The starting design was a 70-residue minibinder that laid two helices against a largely helical face of its target, a Roadblock/LAMTOR2 domain-containing protein from Methanobacteriaceae.

Target sequence: MDKKEINIYLKQLVEGTQSNINGILIIQKNGQIINSVLPDQIDAQKISLFGTILVGSGERACDELNKGKLKQVMVGGDFGKIIFISNGDDEFLGALVPFETNYDDVLIELEIIAALINTLN

Starting design: SLKEAIREFRRAAKRWLADQKRLEREIRKGRSKKAARDKRESEKEFQKEAAPLIPKMAQAAREEEEERNN

On the binder's first helix, Leu2 and Ile6 met target Ile8, Tyr9 and Gln12, while the stretch from Phe9 to Leu17 covered the target helix bearing Ile112 and Ala115. The second helix reached target Thr119 and Leu120 through Ile54, and target Lys4 through Glu65. All structures here were predicted, and every binding outcome was computed from them rather than measured. Each step mutated the incumbent, the best binder so far.

## Step 1: L2H + E65Y

Binder Leu2 had rested on target Ile8, and Glu65 had formed a salt bridge with target Lys4. The double mutant ranked worse than the starting design. It had no reliable pose, so the loss of a hydrophobic contact or a charge pair was only a possible explanation.

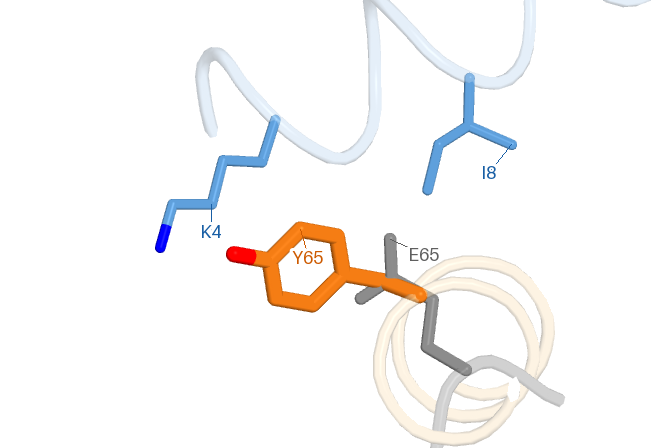
E65Y is shown with the old side chain in gray, the new one in orange, and target Lys4 and Ile8 in blue. Here and below, any dashes link polar atoms that lie close in one sampled model; only those that persist from model to model count as bonds in the text.

## Step 2: F46H + E65R

This step replaced binder Phe46, which lay against target Ala115, and Glu65, the partner of target Lys4. The variant underperformed in silico and could not be placed with confidence. Arginine may have repelled the lysine, though the more polar ring at position 46 could also have contributed.

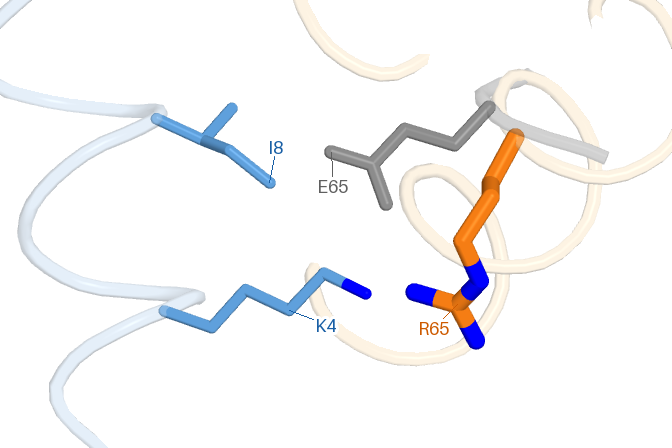
E65R is shown near target Lys4 and Ile8, with the variant laid onto the earlier design's pose.

## Step 3: F9M + M57D

Binder Phe9 had covered target Ile112, Ala115 and Leu116, whereas Met57 only grazed that leucine. Together the mutations were predicted to weaken binding. No dependable complex emerged, but removing an aromatic ring and putting a charge beside a hydrophobic patch were both plausible costs.

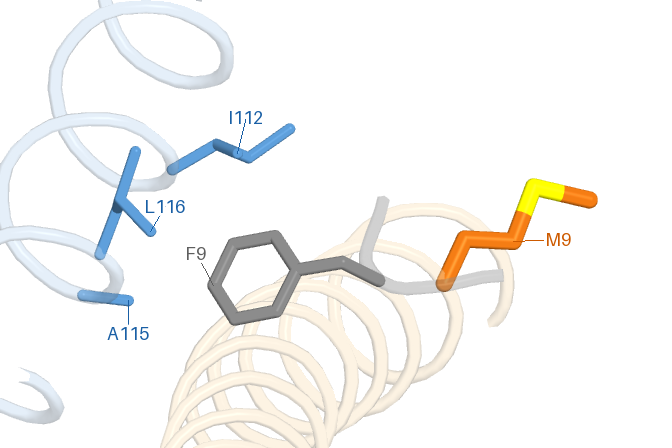
F9M is superimposed on the earlier pose beside target Ile112, Ala115 and Leu116.

## Step 4: F9Y + F46H

Binder Phe9 and Phe46, both in contact with target Ala115, received more polar rings. The result ranked worse, and its placement was uncertain. Either new group may have been hard to accommodate on a nonpolar surface without a hydrogen-bonding partner.

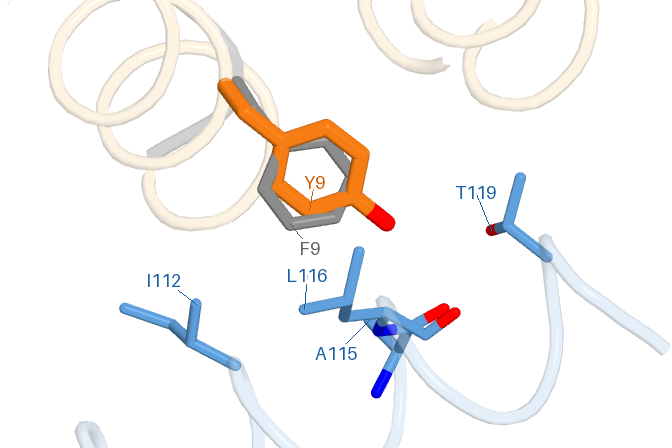
F9Y is overlaid on the earlier pose with target Ile112, Ala115, Leu116 and Thr119.

## Step 5: R28W + F46L

Binder Arg28 had no consistent target contact, while Phe46 leaned on target Ala115. This pair underperformed badly in silico and yielded no trustworthy pose. Every replacement of Phe46 so far had lost ground, suggesting that its ring mattered, but each had come with another mutation.

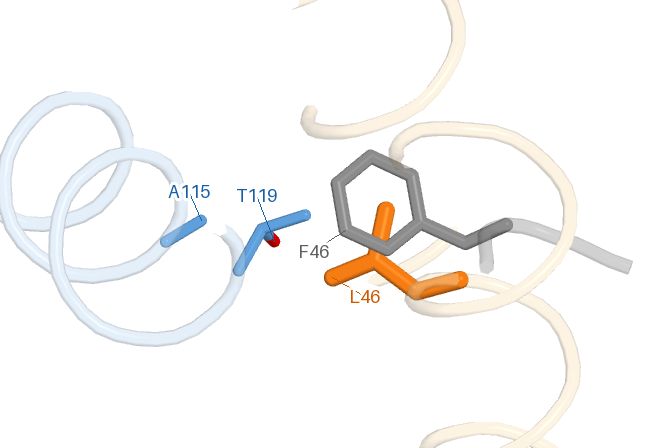
F46L is shown with target Ala115 and Thr119.

## Step 6: L17I + A61F

Binder Leu17 had touched target Glu111, and Ala61 had sat on target Ile8. The ranking was essentially unchanged, so the starting design remained the incumbent. Ile17 added target Ile112 and Phe61 added target Met1, but binder Ile6 left target Gln12 and binder Phe9 left Ile112. These gains and losses may have cancelled.

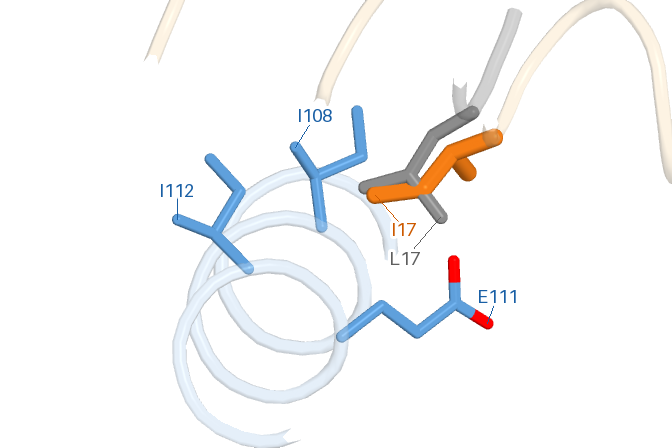
L17I appears beside target Ile108, Glu111 and Ile112.

## Step 7: L17I + K21H

The mutation of binder Leu17, next to target Glu111, now came with one at Lys21, which had only brushed target Ile108. The pair outperformed the starting design in silico and became the incumbent.

Ile17 again met target Glu111 and Ile112, and His21 hydrogen-bonded to that glutamate. Binder Glu24 gained a salt bridge to target Lys71, although Ile6 and Ala58 lost their packing on target Gln12 and Glu5, respectively. Comparison with step 6 pointed toward the new polar contacts, without isolating K21H.

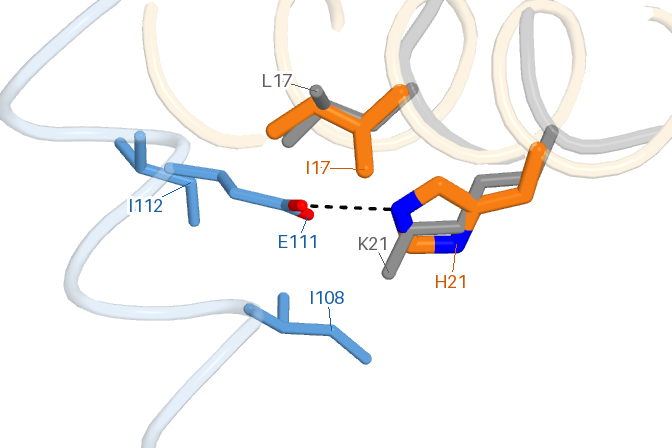
L17I + K21H is shown with target Ile108, Glu111 and Ile112.

## Step 8: H21R

Arginine replaced binder His21, the hydrogen-bonding partner of target Glu111. Predicted binding stayed about level, and histidine was retained. Arg21 formed salt bridges with target Asp104 and Glu111, but their benefit may have been offset by the cost of desolvating and ordering a long, charged side chain.

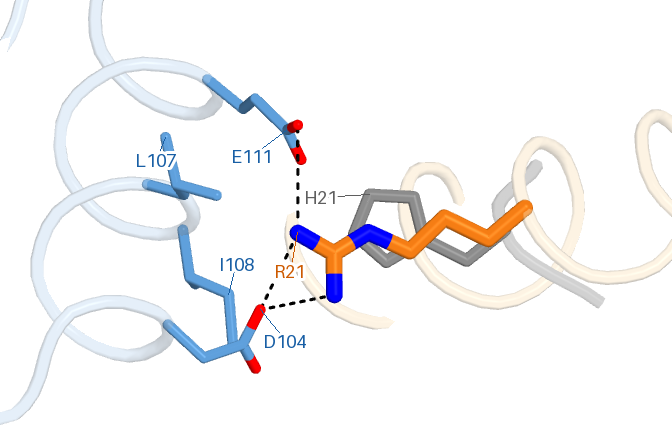
H21R is shown among target Asp104, Leu107, Ile108 and Glu111.

## Step 9: M57E + E65P

In the incumbent, binder Met57 contacted target Met1, and Glu65 lay against target Lys4 in a salt bridge. Changing both was predicted to diminish binding sharply. The pose was unresolved, so the cause could only be inferred: glutamate charged a hydrophobic contact, while proline removed the ion pair and could have distorted the helix.

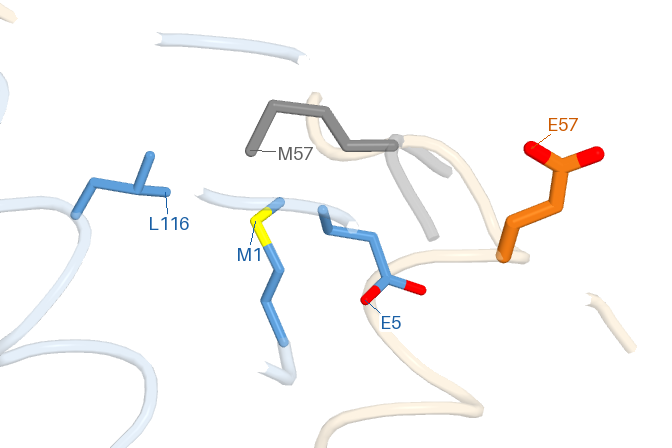
M57E is laid onto the earlier pose near target Met1, Glu5 and Leu116.

## Step 10: I17V

Binder Ile17, which spanned target Glu111 and Ile112, was shortened by one carbon. Valine ranked worse. It kept target Glu111 but traded Ile112 for Ile108, and binder Arg10 also came off Ile112. New packing by binder Leu2 and His21 apparently did not make up for the thinner cover over that target isoleucine.

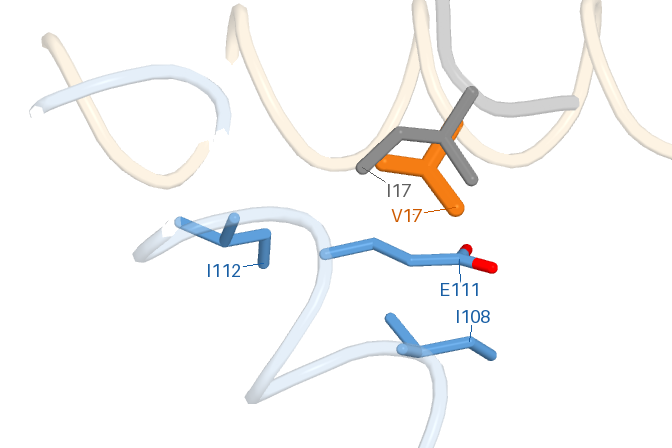
I17V is drawn with target Ile108, Glu111 and Ile112.

## Step 11: F9W + A58S

Binder Phe9 had been resting on target Ala115 and Leu116, and Ala58 scarcely reached target Glu5. The combination was predicted to strengthen binding, and both mutations were carried forward.

Trp9 kept the old contacts and extended to target Tyr9 and Ile112, while Ser58 hydrogen-bonded to target Glu5. Binder Ile6, Met57 and Ala61 gained packing, although Arg10 lost its hydrogen bond to target Tyr9 and its contact with Ile112. The broader ring and the added hydroxyl were both credible contributors, but their shares could not be separated.

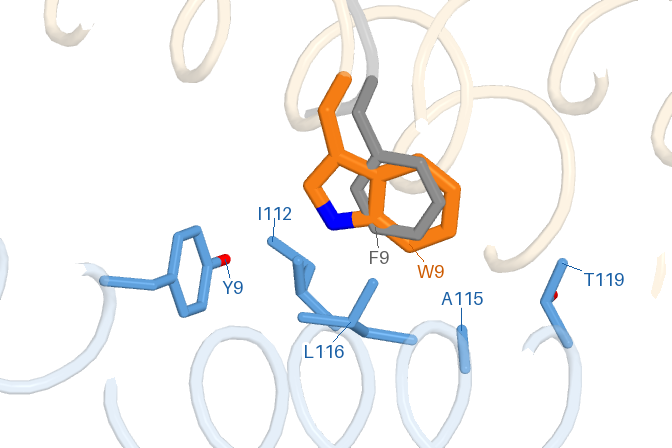
F9W is shown against target Tyr9, Ile112, Ala115, Leu116 and Thr119.

## Step 12: M57L

Binder Met57, by now touching target Met1 and Tyr9, became leucine. This variant ranked better and took over as the incumbent. Leu57 kept the same partners, but binder Trp9 exchanged its packing on target Tyr9 and Ile112 for a hydrogen bond to the Ile112 backbone and contact with Thr119. Binder Leu2 also regained target Ile8. The less flexible leucine may have helped seat the neighbouring side chains.

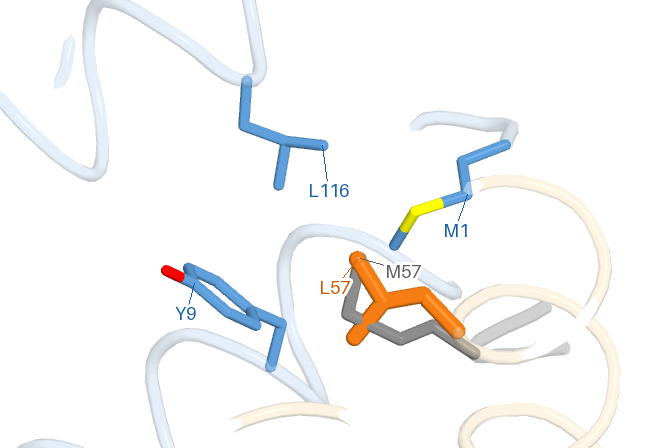
M57L appears with target Met1, Tyr9 and Leu116.

## Step 13: K14A + F46K

Binder Lys14 had lain across target Ile108 and Ile112, while Phe46 now only skimmed target Ala115 and Thr119. The variant ranked far worse, with no convincing placement. Alanine removed the long aliphatic stem with which lysine can cover hydrophobic residues. Phe46 might also have supported the binder's own fold, something its light target contacts could not reveal.

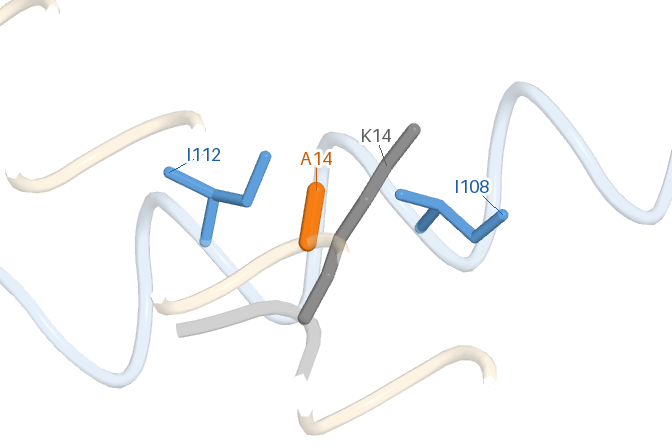
K14A is shown beside target Ile108 and Ile112.

## Step 14: L57A

This mutation trimmed binder Leu57, which contacted target Met1 and Tyr9, to a methyl side chain. Binding was predicted to weaken greatly, and the complex could not be modelled with confidence. As the only change, it suggested that this position needed hydrophobic bulk to fill the space against the target.

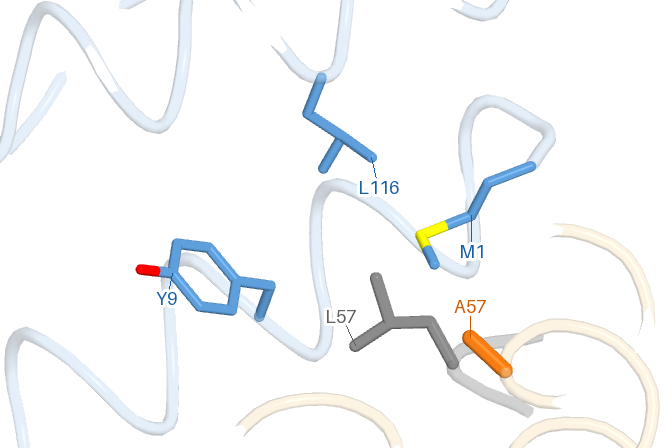
L57A is drawn with target Met1, Tyr9 and Leu116.

## Step 15: L57I

Binder Leu57, on target Met1 and Tyr9, was next exchanged for its isomer. Isoleucine underperformed by a wide margin in silico. It held target Met1 but lost Tyr9, and the contacts that binder Trp9 and Leu2 had gained in step 12 reverted. Since size was conserved, branching closer to the backbone probably gave a poorer fit.

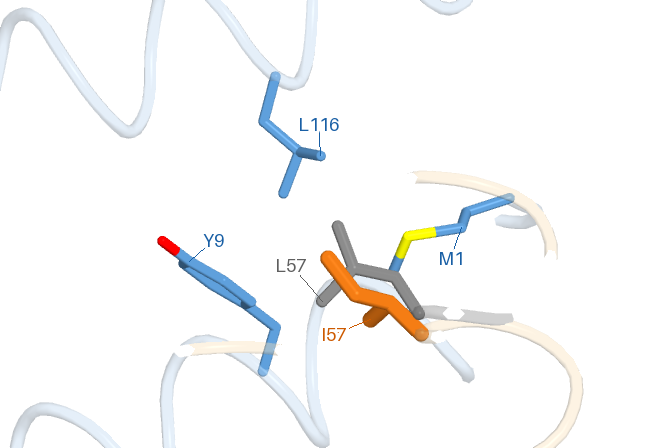
L57I is shown near target Met1, Tyr9 and Leu116.

## Step 16: A61G + R68H

Binder Ala61 had nestled against target Glu5 and Ile8, and Arg68 had made a hydrogen bond to target Gln12 and a salt bridge to Glu15. The pair ranked far worse than the incumbent. Gly61 hardly reached target Ile8, His68 had no lasting contact, and binder Trp9 lost its bond to the target backbone. Histidine's shorter reach and glycine's tendency to loosen helices could each have played a part.

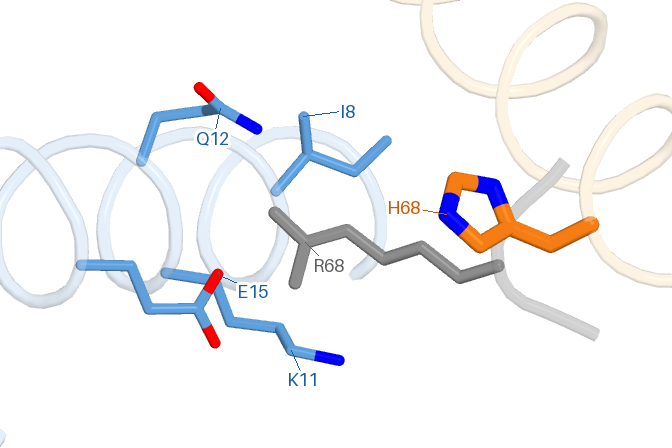
R68H appears with target Ile8, Lys11, Gln12 and Glu15.

## Step 17: S58N

Asparagine replaced binder Ser58, which had hydrogen-bonded to target Glu5. The mutation was predicted to diminish binding substantially. Asn58 still touched the glutamate but made no hydrogen bond. Binder Leu2 and Arg62 lost packing, and Trp9 lost its bond to the target backbone, suggesting that the larger amide nudged the binder out of position.

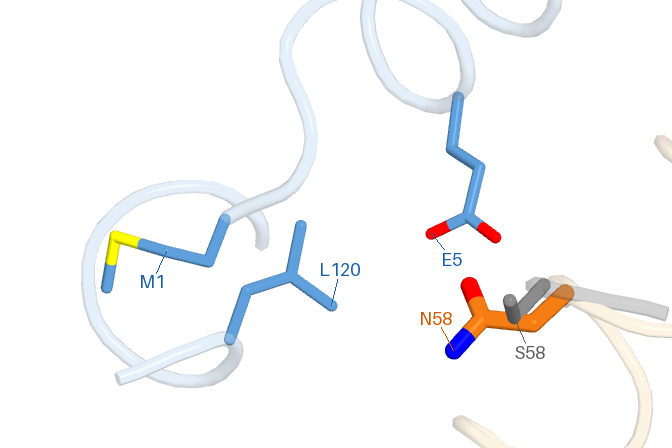
S58N is shown with target Met1, Glu5 and Leu120.

## Step 18: K3F + Q47E

Binder Lys3 had leaned on target Gln12, and Gln47 had made marginal contact with target Thr119. In silico, the variant underperformed. Phe3 only grazed target Gln12 and Gln18, and Glu47 found no stable partner. Binder Trp9 lost both its hydrogen bond and target Thr119, so changes at the rim appeared to disturb the centre.

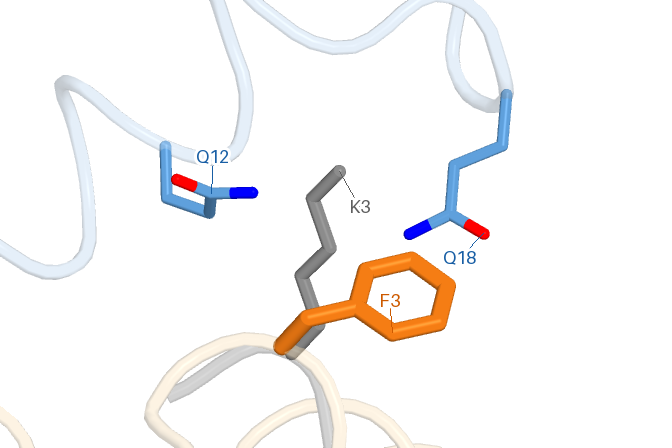
K3F is drawn beside target Gln12 and Gln18.

## Step 19: R10F

Binder Arg10 had formed a salt bridge with target Glu109 and rested on Ile112. Phenylalanine ranked far worse. Its ring reached target Leu13, Thr17, Glu109 and Ile112, and new contacts formed around target Tyr9, but binder Lys3, Ile6 and Lys14 lost packing. The added contacts apparently could not repay that rearrangement and the missing charge pair.

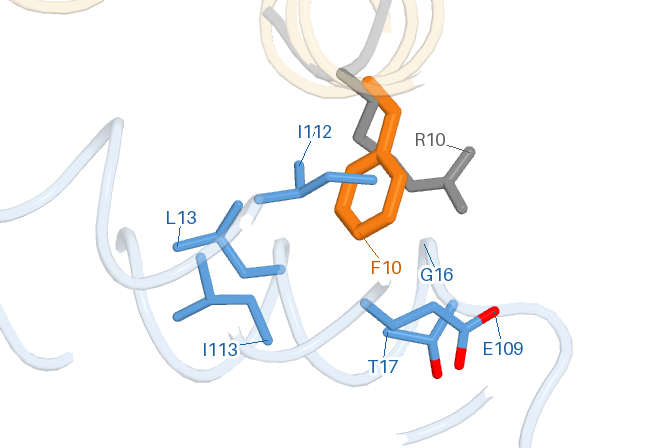
R10F is shown among target Leu13, Gly16, Thr17, Glu109, Ile112 and Ile113.

## The final design

The best design was the incumbent from step 12, carrying F9W + L17I + K21H + M57L + A58S. It ranked far better than the start, and its interface was predicted with confidence.

Final design: SLKEAIREWRRAAKRWIADQHRLEREIRKGRSKKAARDKRESEKEFQKEAAPLIPKLSQAAREEEEERNN

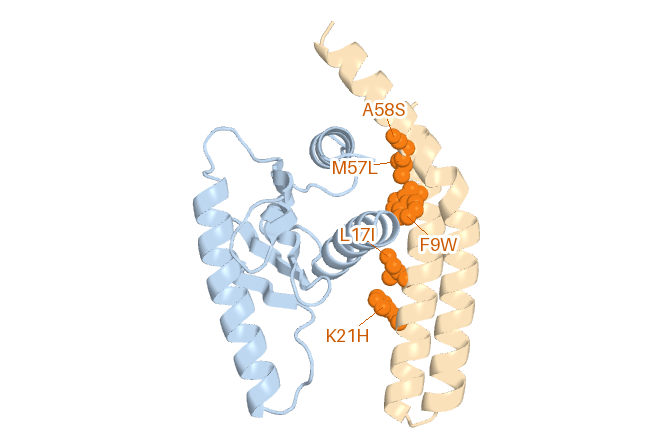
The whole final complex is shown with the target in pale blue, the binder in pale orange, and side chains that differ from the start as orange spheres.

## What the target wanted from a binder

On the binder's first helix, the predictions favored hydrophobic cover over target Ile112, Ala115 and Leu116. Tryptophan at position 9 supplied a broad ring and a hydrogen bond to the target backbone, and isoleucine suited position 17 better than valine. The bordering acids were best met by polar partners: arginine at 10 for target Glu109, and histidine or arginine at 21 for target Glu111.

On the second helix, the predictions favored precise shape. Leucine at 57, against target Met1 and Tyr9, ranked above methionine and far above isoleucine or alanine. At 58, a small hydroxyl suited target Glu5 much better than an amide.

The predictions argued against trading the Arg10 salt bridge for an aromatic ring. More tentatively, because the evidence came from paired mutations, they favored keeping binder Lys14, Phe46, Glu65 and Arg68, and avoiding an acid at 57, glycine at 61 or proline at 65.